Engineer: The target is an ABC-2 type transport system ATP-binding protein from Tumebacillus, and the binder is a nanobody, numbered sequentially.

Target sequence: MISIQNLEFGYKEKKKILKRNSENRPPILRNISLDFQRGELYGLVGPNGCGKTTLAKLIMGIYEPSKGQIIIDGKKRPNLHDGQWKRRIGNVSGASSRLFSTMTLGEHVAMYSAIYDRFDDKWFREKLVEFRIDDKLKRWASSLSFGERIKFELALTLACLPEILILDEPTVGLDPAAILQIRKMVNNYLELHNACGIMTSHNLKDLTTTCVRGGFLQDGYITNEYLSAEIDADELERRYLEVF

Starting nanobody: QVQLQESGGGLVQAGGSLRLSCAASGHTSSLYAMGWFRQAPGKEREFVGAIRLSDGNASYADSVKDRFTISRDNAKNTVYLEMNNLKPEDTAVYYCAAISKSNVGIPGPEGFNYWGQGTQVTVSS

Analyst: All structures and binding effects here are computed estimates that experiments would have to confirm.

Engineer: If you try R52->N in the binder, what outcome do you anticipate?

Analyst: A predicted decline. In CDR2, R52 lies against the target's I115 and hydrogen-bonds to the backbone of A114 and I115. Asparagine keeps only the bond to I115, probably because it lacks arginine's reach. The binder's N57 also loses its bond to target A114, and its E110 loses a salt bridge with target R98. The starting design remains the current lead.

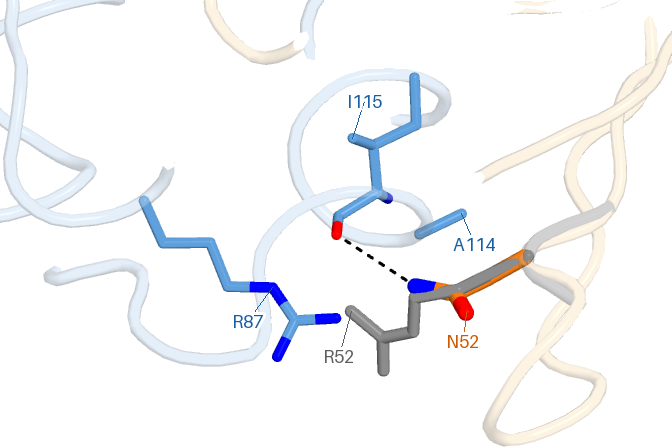
R52->N superimposed near target R87, A114 and I115, with the old side chain gray, the new one orange and target residues blue. Dashes in these pictures mark polar contacts in a single prediction; a bond that most other predictions lack is treated as absent in the text.

Engineer: How would you describe the impact of I99->T + G108->D?

Analyst: Strongly negative, most likely, and no reliable binding arrangement emerges. Both positions are in CDR3. I99 only grazes the target's Y116, while G108 hydrogen-bonds through its backbone to target R98 and Y112. Aspartate may not fit where glycine sits, but the two replacements can't be judged separately. Neither is kept.

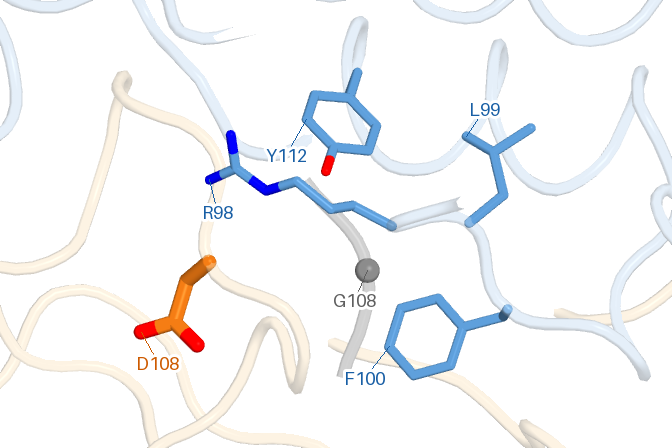
G108->D superimposed near target R98, L99, F100 and Y112.

Engineer: How does A50->I + P107->V alter the interaction?

Analyst: The predicted interaction is enhanced, making this candidate the current lead. In CDR2, alanine 50 touches the target's I115, whereas isoleucine also reaches M111 on the same helix. In CDR3, position 107 trades proline's contact with target R98 for valine's with Y112. Both plausibly improve the hydrophobic fit, though neither can take sole credit. The binder's D62 also gains a salt bridge with target K138, and its G105 a backbone hydrogen bond to target Y116.

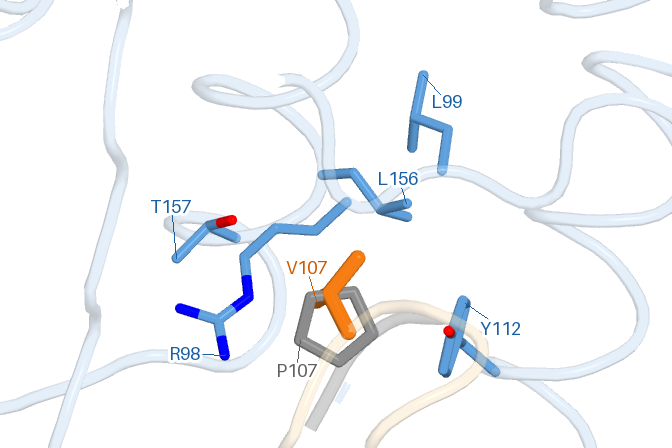
P107->V beside target R98, L99, Y112, L156 and T157.

Engineer: What's your best estimate: does N57->Y strengthen, weaken or preserve binding?

Analyst: It weakens it greatly, by this estimate. Tyrosine still rests on the target's A114 but loses the hydrogen bond that this CDR2 asparagine makes to its backbone. The binder's R52 switches its bond from target I115 to A114, and D62 loses its salt bridge. I infer that a small polar group suits this spot better than a bulky ring, and N57 stays.

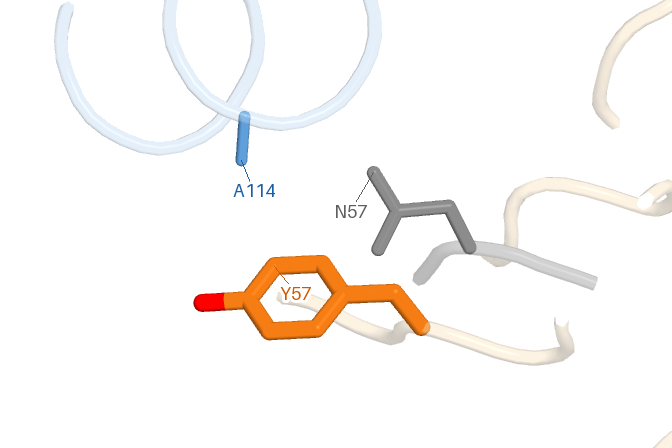
N57->Y next to target A114.

Engineer: How's binding affected by R52->Y?

Analyst: Very negatively, in the prediction. Tyrosine gives up arginine's hydrogen bond and packing at the target's I115 and leans on target R87 instead. The binder's S59 gains a bond to the backbone of target A110, but D62 loses its salt bridge. As with asparagine, the likely problem is the absence of a long, flexible, positive side chain. R52 stays.

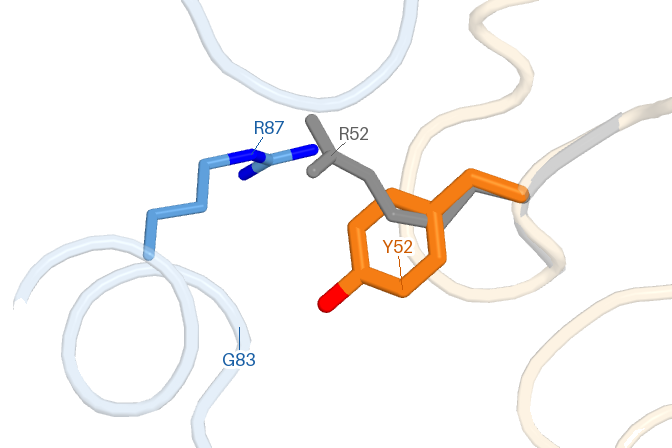
R52->Y superimposed near target G83 and R87.

Engineer: Is binding gained or reduced with Y32->R + S59->D?

Analyst: Sharply reduced, by prediction, with no dependable placement on the target, so the pair is dropped. In CDR1, Y32 covers the target's I115 and Y116 and hydrogen-bonds to the I115 backbone. In CDR2, S59 just brushes target A110, M111 and A114. Both replacements bring charge to a largely nonpolar patch, which could be costly, but either might be responsible.

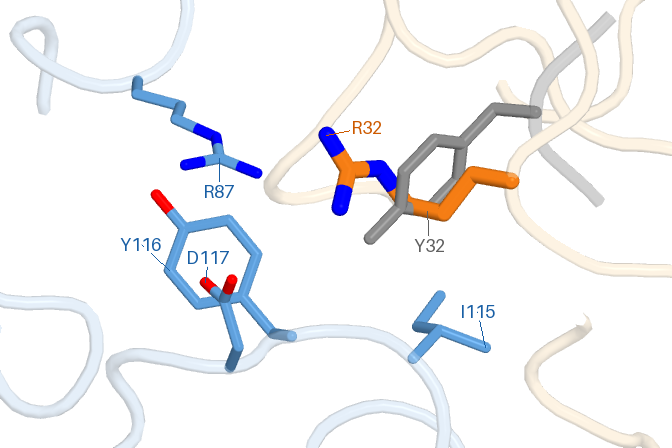
Y32->R beside target R87, I115, Y116 and D117.

Engineer: What would you anticipate from G108->I?

Analyst: A decline in predicted binding, so glycine stays. Its backbone hydrogen bonds to the target's R98 and Y112 disappear, and isoleucine only skims target R98, L99 and F100. The binder's E110 also loses its salt bridge with R98. Glycine probably lets CDR3 bend close to the target, a reading that also fits the earlier candidate with aspartate here.

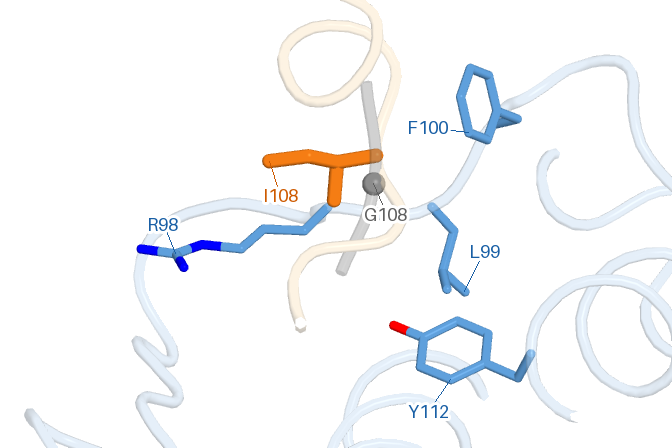
G108->I beside target R98, L99, F100 and Y112.

Engineer: How would you describe the impact of S102->G?

Analyst: Negligible, most likely. This CDR3 serine rests against the target's H81, while glycine makes only glancing contact with target L80, H81 and K86. The binder's S59 gains a bond to the backbone of target A110. The serine side chain seems to contribute little, and the current lead is unchanged.

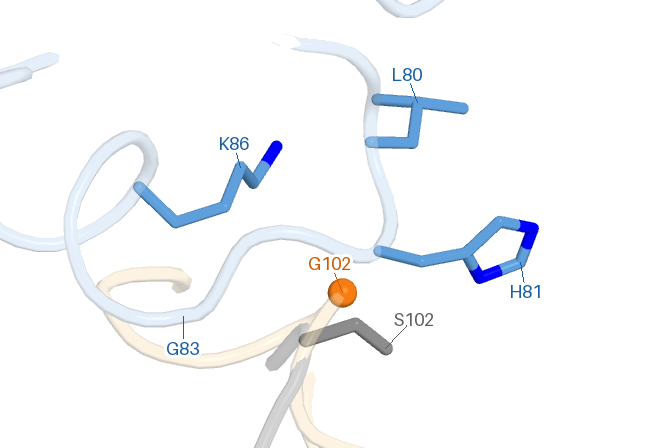
S102->G near target L80, H81, G83 and K86.

Engineer: How does G105->L alter the interaction?

Analyst: The predicted interaction is greatly enhanced, and this candidate becomes the current lead. Glycine at this CDR3 position offers a backbone hydrogen bond to the target's Y116. Leucine instead nestles among target Y112, Y116, T157 and C160, while its backbone pairs with that of I89 and N91 on a target strand.

Its neighbors adjust too. The binder's V104 moves from target R87 and Y116 to M60 and I89, S102 settles against target K86, and G108 loses its bond to target R98. Leucine appears to fill a mostly hydrophobic pocket and anchor the loop beside the strand, which would outweigh the lost contacts.

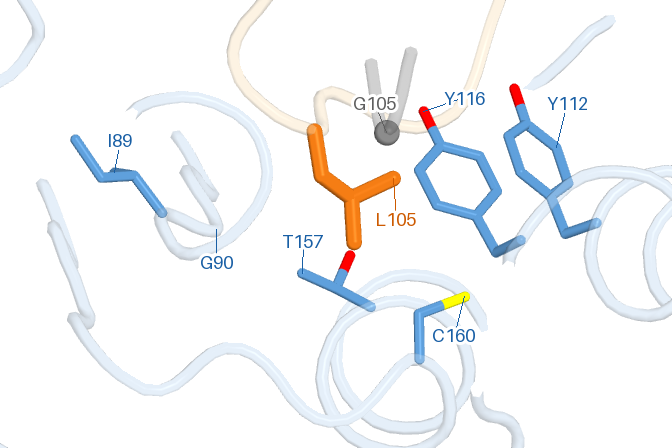
G105->L among target I89, G90, Y112, Y116, T157 and C160.

Engineer: By your estimate, does A58->L strengthen, weaken or preserve binding?

Analyst: It preserves it, by this estimate. Alanine and leucine alike scarcely reach the target's A114 from this CDR2 position, so the added bulk apparently has nothing to fill. Elsewhere, the binder's S102 and F112 gain contacts with target L80 and M111 respectively, while its E44 stops packing against target T102. The replacement isn't carried forward.

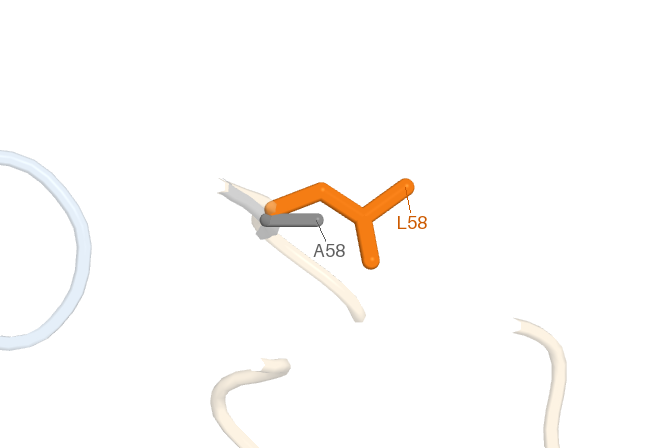
A58->L, with no target residue close enough to be drawn.

Engineer: How's binding affected by I50->R + I99->V?

Analyst: Very negatively, as modelled, and no convincing complex forms. The binder's I50 sits on the target's M111 and I115, whereas its I99 has only a marginal contact with I115. Forcing a long, charged arginine onto that hydrophobic surface is the likelier cause, although valine's part isn't isolated. Both isoleucines stay.

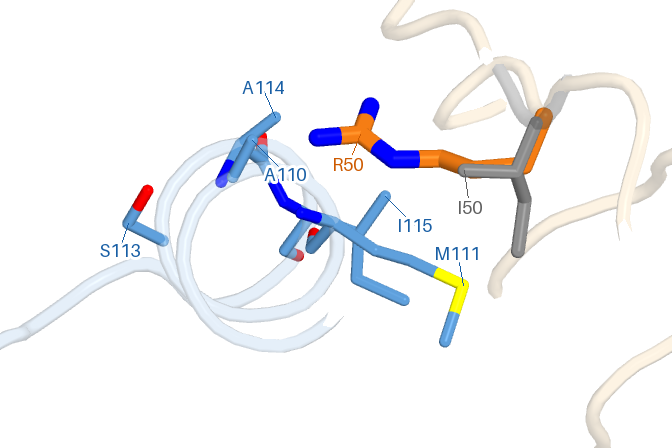
I50->R superimposed near target A110, M111, S113, A114 and I115.

Engineer: Is binding gained or reduced with R52->E + N57->L?

Analyst: Heavily reduced, in the prediction, and the nanobody docks differently. In the current lead, R52 packs and hydrogen-bonds at the target's I115 and forms a salt bridge with target D117, while N57 bonds to the backbone of target A114. In the new arrangement, glutamate pairs with target K86 and R87, and leucine lies against R87.

Reversing the charge near D117 and removing a hydrogen-bonding side chain could each upset the original fit. New salt bridges evidently needn't mean a better design, and the pair is discarded.

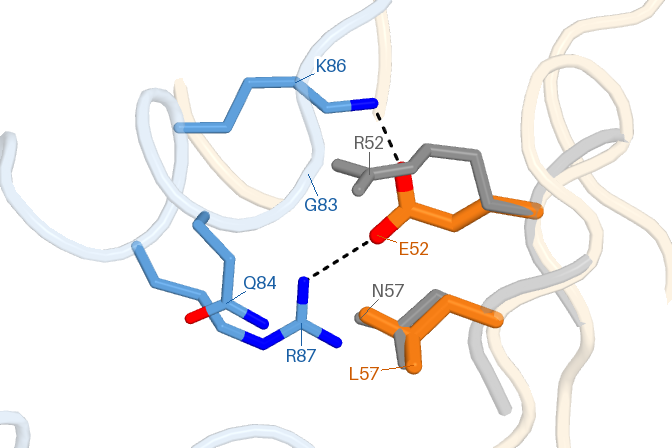
R52->E + N57->L superimposed near target G83, Q84, K86 and R87.

Engineer: If you try P109->K, what do you anticipate?

Analyst: Essentially no predicted change. This CDR3 proline lies against the target's F100. Lysine keeps that contact and adds packing and a backbone hydrogen bond with target R98. The binder's F112 gains contact with target M111, while its S102 leaves target K86. The contacts don't explain why the additions bring no benefit, and the current lead keeps proline.

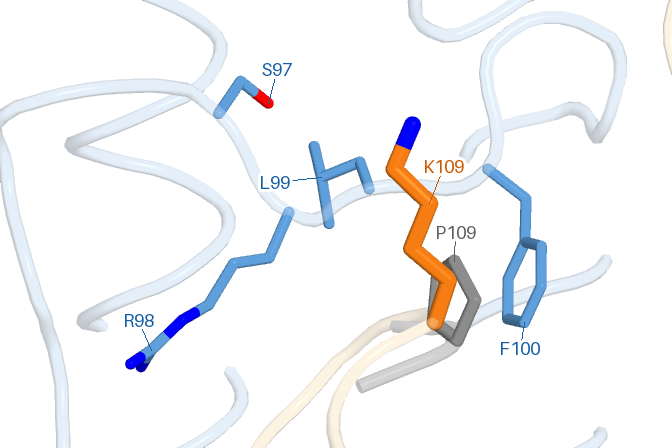
P109->K beside target S97, R98, L99 and F100.

Engineer: And the impact of Y32->N?

Analyst: Most likely negligible. Asparagine retains tyrosine's hydrogen bond to the backbone of the target's I115 but loses the ring's packing against target R87 and I115. The binder's A33 now touches I115, its S102 and V104 gain contacts with target G83 and K86 respectively, and its R52 loses the bond to I115. The ring seems dispensable, perhaps because other residues compensate, but with no gain Y32 stays.

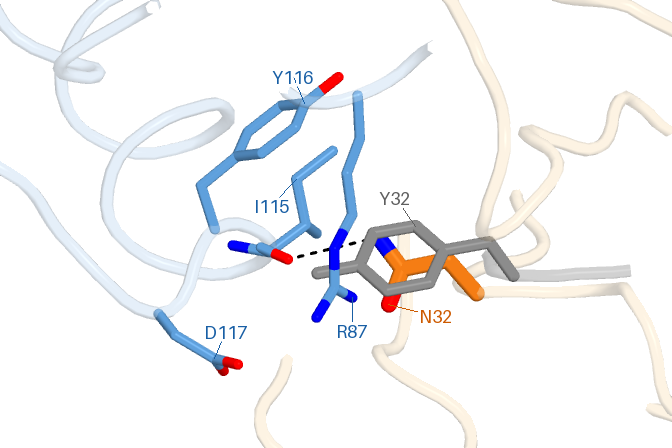
Y32->N beside target R87, I115, Y116 and D117.

Engineer: Which design comes out best overall?

Analyst: The one carrying A50->I + P107->V + G105->L. Its predicted binding is far better than the starting design's, and its interface is modelled with confidence.

Final nanobody: QVQLQESGGGLVQAGGSLRLSCAASGHTSSLYAMGWFRQAPGKEREFVGIIRLSDGNASYADSVKDRFTISRDNAKNTVYLEMNNLKPEDTAVYYCAAISKSNVLIVGPEGFNYWGQGTQVTVSS

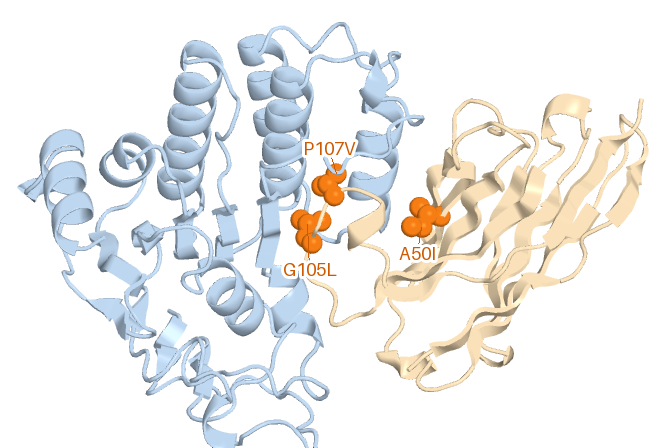
The whole final complex, with the target pale blue, the binder pale orange and side chains that differ from the start as orange spheres.

Engineer: What does this target want from a binder?

Analyst: The predictions favor hydrophobic side chains where there is a surface to fit. The clearest case is the binder's L105, set among target Y112, Y116, T157 and C160 with its backbone paired to the nearby strand. The binder's V107 lies against target Y112, L156 and T157, and its I50 covers target M111 and I115, though their benefit is seen only jointly.

They also favor a long, positive arginine at binder position 52 near target I115 and D117, a small polar asparagine at 57 for the target's A114 backbone, and glycine at 108. The binder's F37, F47 and F112 cover the target's F100, M103 and M111 between them, and its E110 pairs with target R98, but these positions are untested.

Binder positions 32, 58, 102 and 109 each tolerate a replacement without predicted gain. The predictions argue against bulk at 57 or 108, against giving up arginine at 52 and, less certainly because those replacements come in pairs, against new charges facing the target's nonpolar stretch from M111 to I115.